The starting design was a 113-residue nanobody that sat against a group of strands and loops on a branched-chain amino acid aminotransferase from Bacillaceae.

Target sequence: MERCEKETEELIKEETDDFLNQHITYLKKHKNEFIYLESKWFALIGVDAVSVEVDDVFGTYDVMLGLKLQKKYRSQIESYLDGSLKGESSYDLLFNGEDGLWDLNFTLNDHGDFDESQTMLTVYELIYDILFNLLQTVDES

Starting nanobody: EVQLVESGGGVVQPGGSLRLSCVASRISSRLGPMAWYRQTPGNQRDWLATISRVGRTKYADSVKGRFTVSRDNAKNTVYLQMNSLRPEDTALYYCRDYRTDYWGQGTLVTVSS

Computed backbone of the complex, before any changes:
Amino acid sequence: MERCEKETEELIKEETDDFLNQHITYLKKHKNEFIYLESKWFALIGVDAVSVEVDDVFGTYDVMLGLKLQKKYRSQIESYLDGSLKGESSYDLLFNGEDGLWDLNFTLNDHGDFDESQTMLTVYELIYDILFNLLQTVDES
Amino acid sequence: EVQLVESGGGVVQPGGSLRLSCVASRISSRLGPMAWYRQTPGNQRDWLATISRVGRTKYADSVKGRFTVSRDNAKNTVYLQMNSLRPEDTALYYCRDYRTDYWGQGTLVTVSS
Repeated sequence: MERCEKETEELIKEETDDFLNQHITYLKKHKNEFIYLESKWFALIGVDAVSVEVDDVFGTYDVMLGLKLQKKYRSQIESYLDGSLKGESSYDLLFNGEDGLWDLNFTLNDHGDFDESQTMLTVYELIYDILFNLLQTVDES
Repeated sequence: EVQLVESGGGVVQPGGSLRLSCVASRISSRLGPMAWYRQTPGNQRDWLATISRVGRTKYADSVKGRFTVSRDNAKNTVYLQMNSLRPEDTALYYCRDYRTDYWGQGTLVTVSS
């Protein structure tokens, strides 16, 4: 788990397991930072470059990532997200023709299992579970 | 770093409509929430509307129901649809990226009979 600077996108520090016990509200106290979730587990399910940051205007935690899925699966991706997130404006999904990935941005607060009292570890596990189920659902359809 | 360029300003009669655009270029970091402001001579910039990356919106009371902010992330563009324009809407209109705190140069709107 890496702490990064929003404006420069540069690494501040590669954090250890002690940081996993921090609450997600760390990001509201350090609004110039975002968290980069480096994990081979994401790569194995076809997920790239997962990051988490605060939108301090709307008070939400935004998750940003790349999906390794074919362009034809737009409707299936949207169907999963519409069923999983409780808002009309909870995500943005854009196919990036240059890298062949979907750019997905979603609001973590709109997921029923999210709670702001959660630790970094719990949030990481929640994000992985959401994305794993997305990829499994699209593969089965 | 980002460069923001507003357009779509002009002269319109009271009750008329205009659509402003803000195009982002030279993007070296991700865009964040985007906002529209306006300014009259001798005054501070007034906040009008903000839109999140995912399309959530907030409006100042003075423009609620008349102005609509929207965005097209594929084009890195934010819009301000202005309806039922009044002479007091005459101003220089700016866009702003909250993540990088960059501003555009502004586009002039004149509402006059």

Every structure and outcome described here reflects a computer's prediction of the interface, and none was measured in a laboratory. Residues are numbered sequentially along each chain, without an antibody numbering scheme.

The binder's CDR2 residues Thr50, Ser52 and Lys58, together with Tyr98 of CDR3, gathered around a hydrophobic loop patch formed by the target's Val57 and Phe58. Binder arginines formed salt bridges with the target's acidic residues: Arg53 with Glu53 and Asp62, Arg56 with Asp110, and Arg99 with Glu9 and Glu53. This design was the first running best, and each mutant was built on the running best and compared with it.

The first mutant combined G55R, K58E and Y98R, and it was a far poorer predicted binder. The binder's Lys58 had hydrogen-bonded to the backbone of target Val57, Tyr98 had rested against that valine, and Gly55 had only grazed target Ser89. The mutant could not be placed reliably on the target, and no single change could be blamed.

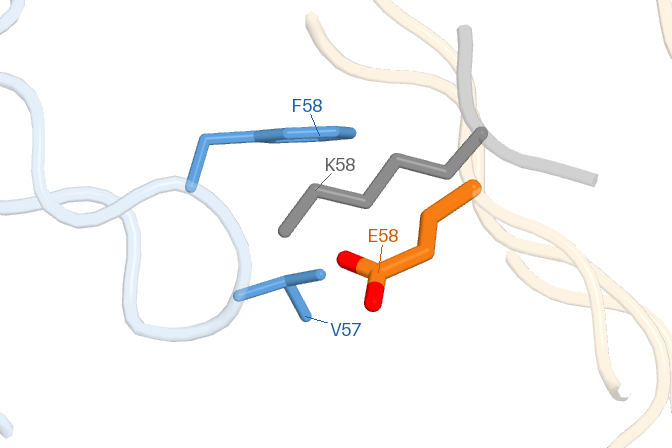
K58E beside target Val57 and Phe58, with the old side chain in gray, the new one in orange and target residues in blue. In every panel, a dashed line is a polar contact in that particular model; the text counts only contacts that most of the models share.

With S29F, M34R and K58A, predicted binding stayed about the same. In CDR1, Phe29 gave up the serine's contact with target Glu9, and position 34 made no lasting contact as either residue. Ala58 lost the lysine's hydrogen bond but still lay against target Phe58, while binder Arg53 gained contact with target Asn105. The changes were not kept.

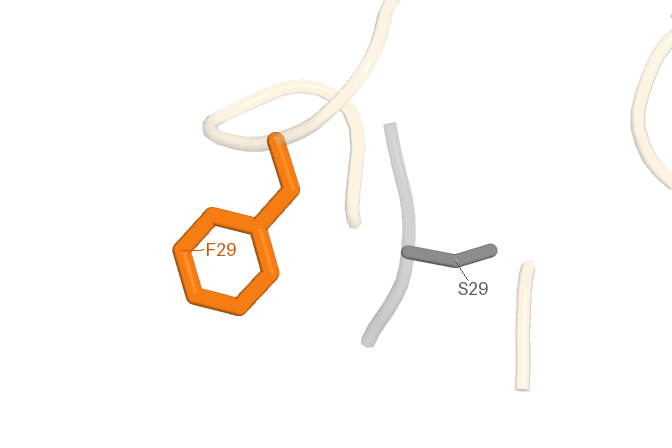
S29F, with the old binder laid onto the new pose.

The changes I51R, K58Y and T100G made the modelled interaction much weaker. Binder Ile51 and Thr100 had only brushed target Phe58 and Glu7, respectively, whereas Lys58 had engaged the hydrophobic loop directly. No dependable arrangement of the complex emerged. Position 51 usually faces into a nanobody's core, where arginine would be poorly tolerated, but that cause was not isolated.

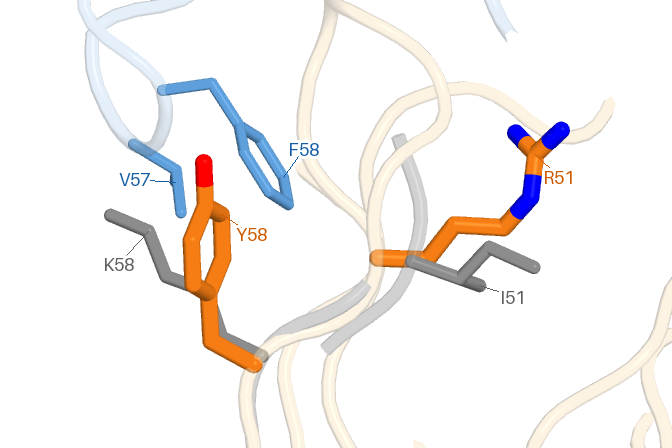
K58Y and I51R near target Val57 and Phe58, with the mutant laid onto the earlier pose.

T100S alone left predicted binding essentially unchanged. Serine, like threonine, only skimmed target Glu7 from CDR3, suggesting that the extra methyl group mattered little. Binder Arg53 lost its salt bridge to target Asp62 without an evident net cost, and the starting design remained the running best.

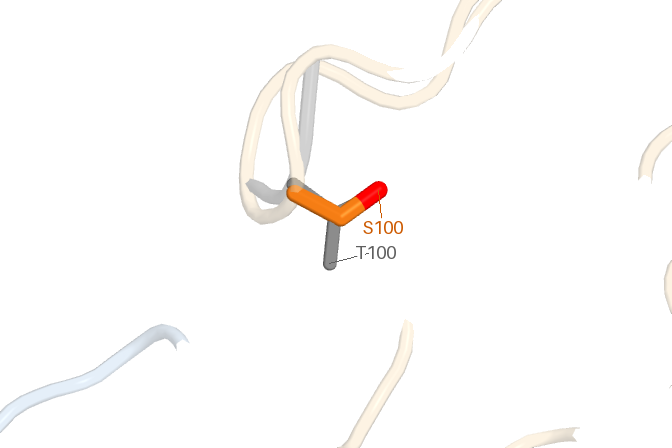
T100S in the binder's CDR3.

A mutant carrying R53T, G55D and R99K was expected to be a much weaker binder. It removed the arginines that had paired with target Glu9, Glu53 and Asp62, and it added a carboxylate at binder position 55. Its placement was uncertain, but less positive charge against an acidic surface was a plausible reason for the loss.

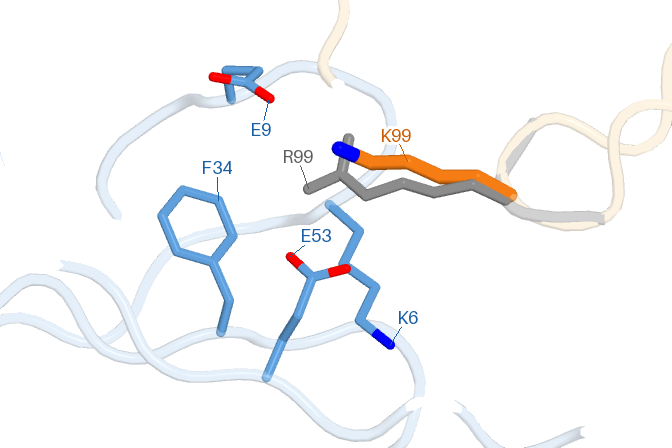
R99K near target Lys6, Glu9, Phe34 and Glu53, with the mutant laid onto the earlier pose.

S52T was predicted to diminish binding sharply. The binder's Ser52 had sat against target Phe58, and with threonine there the nanobody had no well-defined position on the target. Threonine keeps the hydroxyl and adds only a methyl branch, so the result suggested a site with very little spare room.

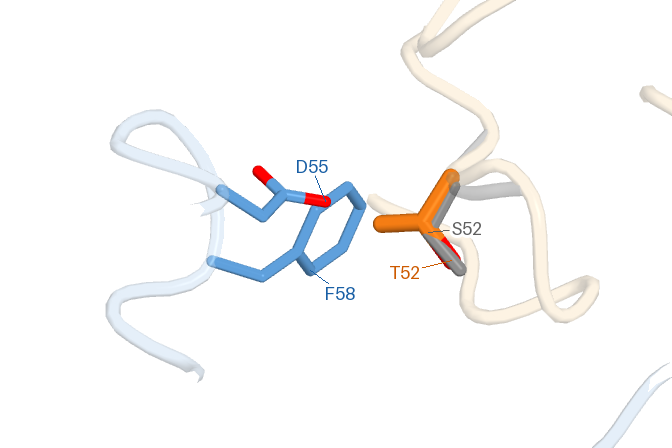
S52T near target Asp55 and Phe58, with the mutant laid onto the earlier pose.

When S52R, R53M and R56G were made together in CDR2, predicted binding was far weaker. A long side chain replaced the small serine beside target Phe58, and the arginines that had bridged to target Glu53, Asp62 and Asp110 were gone. Crowding and lost charge pairing could both have contributed, though there was no trustworthy complex to inspect.

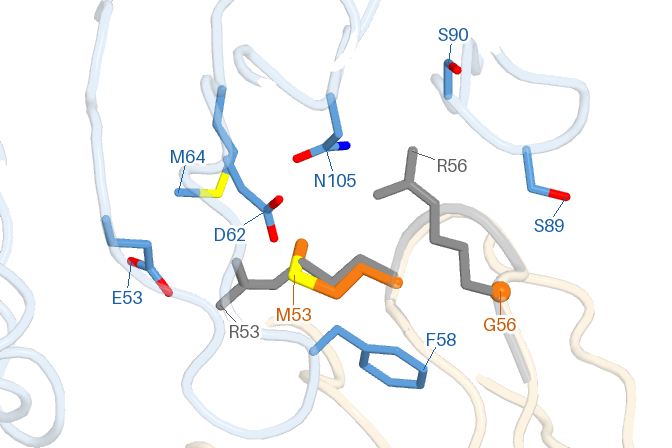
R53M and R56G laid onto the earlier pose, with target Glu53, Phe58, Asp62, Met64, Ser89, Ser90 and Asn105.

The combination of L31Y, K58E and T100S gave a better predicted binder. Leu31 in CDR1 had made no consistent contact, whereas Tyr31 hydrogen-bonded to target Asp92 and Asn105. Binder Glu58 stayed against target Phe58 without the lysine's backbone hydrogen bond, and Ser100 remained at the fringe. Binder Arg53 traded target Met64 for Asn105, and binder Arg56 left target Thr107. The tyrosine's ability to reach polar partners was the likeliest source of the gain, although it was never tested alone. All three changes passed into the new running best.

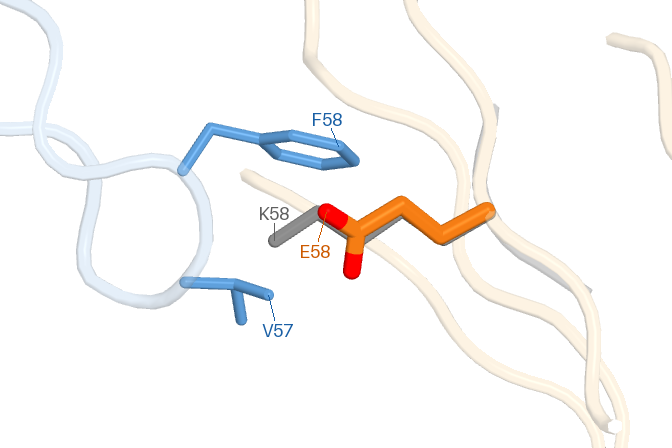
K58E beside target Val57 and Phe58.

On that background, G55R was predicted to boost binding. Where glycine had scarcely reached target Ser89, the arginine formed a salt bridge with target Asp92 and a hydrogen bond to the backbone of target Tyr91. Its length and positive charge probably let CDR2 exploit an acidic site, and the change was kept. The same change had been part of the first mutant, which showed how little a combined result can say about each member.

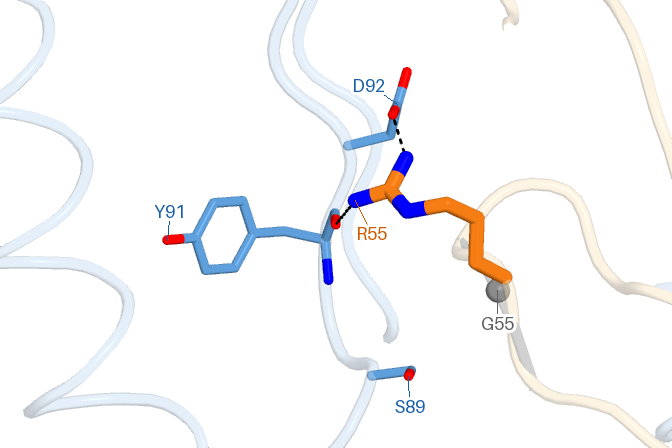
G55R with target Ser89, Tyr91 and Asp92.

With P33S, the modelled interaction got weaker. The CDR1 proline had nestled against target Asp55 and Val57. Serine kept the valine contact and hydrogen-bonded to the aspartate, but binder Arg53 lost its hold on target Asp62, including the salt bridge. Proline's rigid ring may have organized this region in a way that a new hydrogen bond could not replace.

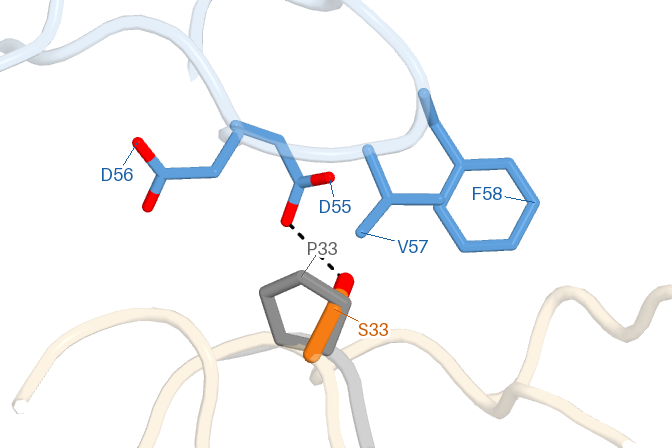
P33S with target Asp55, Asp56, Val57 and Phe58.

Together, S28H, P33G and R55L produced a much poorer predicted binder. His28 lost the serine's hydrogen bond to target Glu9, and Gly33 retained only a glancing contact with target Asp55. Leu55 could supply neither the salt bridge to target Asp92 nor the bond to the Tyr91 backbone. Binder Arg53 and Val54 also shifted partners. Each change removed an interaction, so the cost may have been shared.

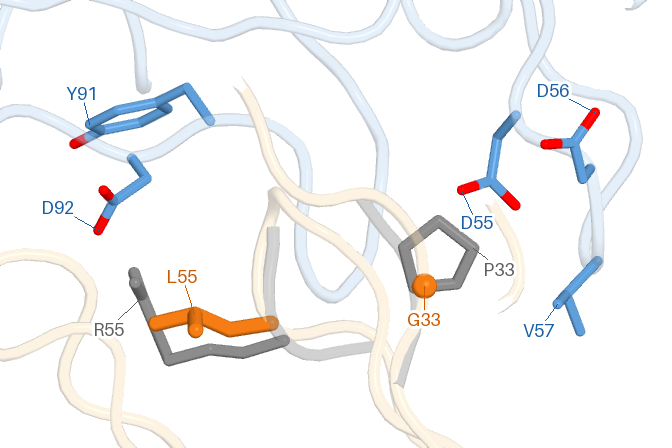
R55L and P33G with target Asp55, Asp56, Val57, Tyr91 and Asp92.

After the single change E58A, predicted binding was much weaker. Alanine still touched target Phe58, as glutamate had, and binder Arg53 merely lost its close packing with target Asp62. These contacts did not explain so large a drop. Alanine had also been tolerated in place of lysine in an earlier combination, so the needs of this position seemed to depend on the rest of the binder.

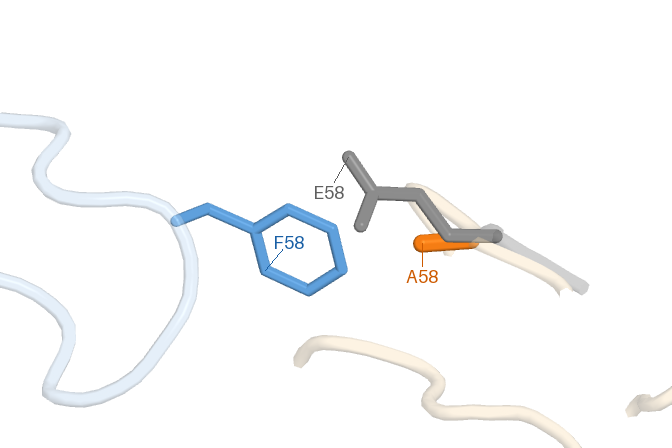
E58A beside target Phe58.

T50N made the modelled interaction stronger, and the mutant became the running best. Asparagine at this CDR2 position lay against target Val57 and Phe58, just as threonine had. A side chain without threonine's branch near the backbone may have fitted the loop more comfortably, but the contacts themselves revealed no reason for the gain.

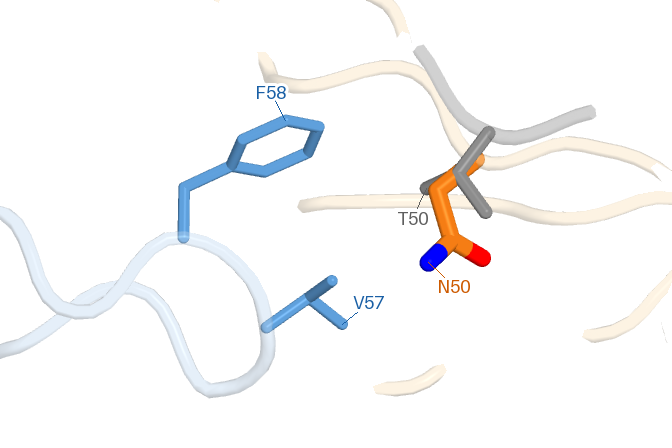
T50N beside target Val57 and Phe58.

The T57L mutant was expected to be a weaker binder and was set aside. Both threonine and leucine at this CDR2 position made only marginal contact with target Phe58, so the added hydrophobic bulk found no new partner. The binder's framework residue Asn73 also lost its packing against target Asp92, perhaps through a small shift in the neighbouring loops.

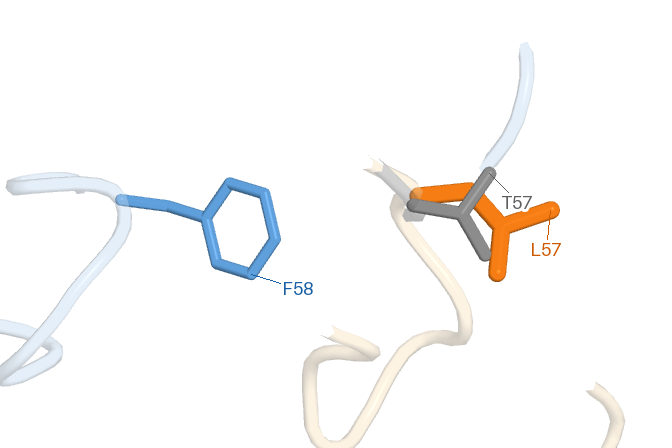
T57L near target Phe58.

S28I was predicted to diminish binding. The binder's Ser28 had hydrogen-bonded to target Glu9, while isoleucine, with no hydroxyl to offer, found no stable contact. Binder Arg53 and Val54 picked up target Met64 and Asn105, respectively, and binder Asn73 loosened from target Asp92. Losing the Glu9 bond was a likely cause, consistent with the earlier mutant that included histidine here.

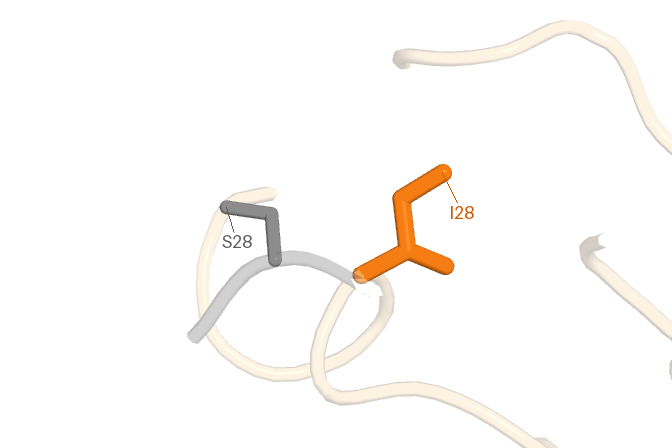
S28I, with the old binder laid onto the new pose.

S52Y yielded a far poorer predicted binder. With an aromatic ring replacing the serine next to target Phe58, the nanobody no longer settled convincingly on the target. Threonine, arginine in a combination, and tyrosine had all given this result, supporting the inference that the site could not accommodate a larger residue.

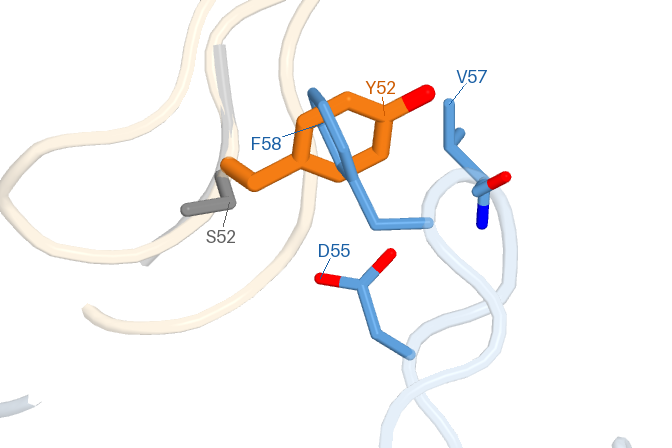
S52Y near target Asp55, Val57 and Phe58, with the mutant laid onto the earlier pose.

The best design overall carried L31Y, T50N, G55R, K58E and T100S. Its interface was modelled with confidence, and it was expected to be a far stronger binder than the starting nanobody.

Final sequence: EVQLVESGGGVVQPGGSLRLSCVASRISSRYGPMAWYRQTPGNQRDWLANISRVRRTEYADSVKGRFTVSRDNAKNTVYLQMNSLRPEDTALYYCRDYRSDYWGQGTLVTVSS

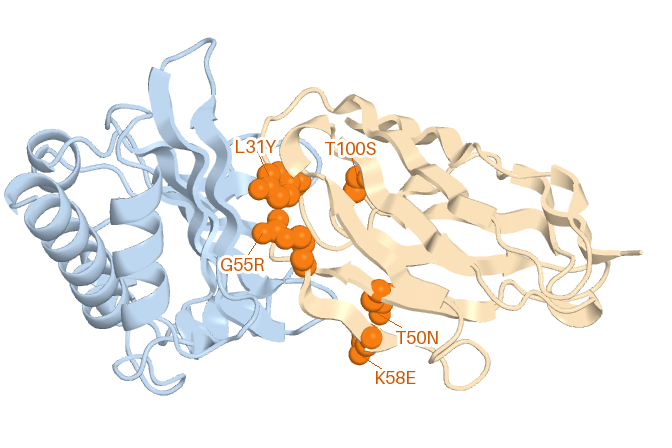
The whole final complex, with the target in pale blue, the binder in pale orange and the side chains that differ from the start as orange spheres.

Against this target, the predictions favored a binder that met the acidic surface with long, positive side chains: Arg53 for target Glu53 and Asp62, Arg55 for Asp92, Arg56 for Asp110, and Arg30 and Arg99 around Glu9. They also favored hydroxyl groups in CDR1, with Ser28 facing target Glu9 and, on less direct evidence, Tyr31 reaching target Asp92 and Asn105.

Around the target's Val57 and Phe58, fit appeared to count for more than hydrophobicity. The preferred binder residues were a rigid Pro33, a compact Asn50, a small Ser52 and, in this background, Glu58 over alanine, with Tyr98 retained alongside. The predictions argued against enlarging binder position 52, replacing Pro33 with a flexible residue, stripping out the interface arginines, or putting hydrophobic side chains at binder positions 28 and 57, where they found little to rest against.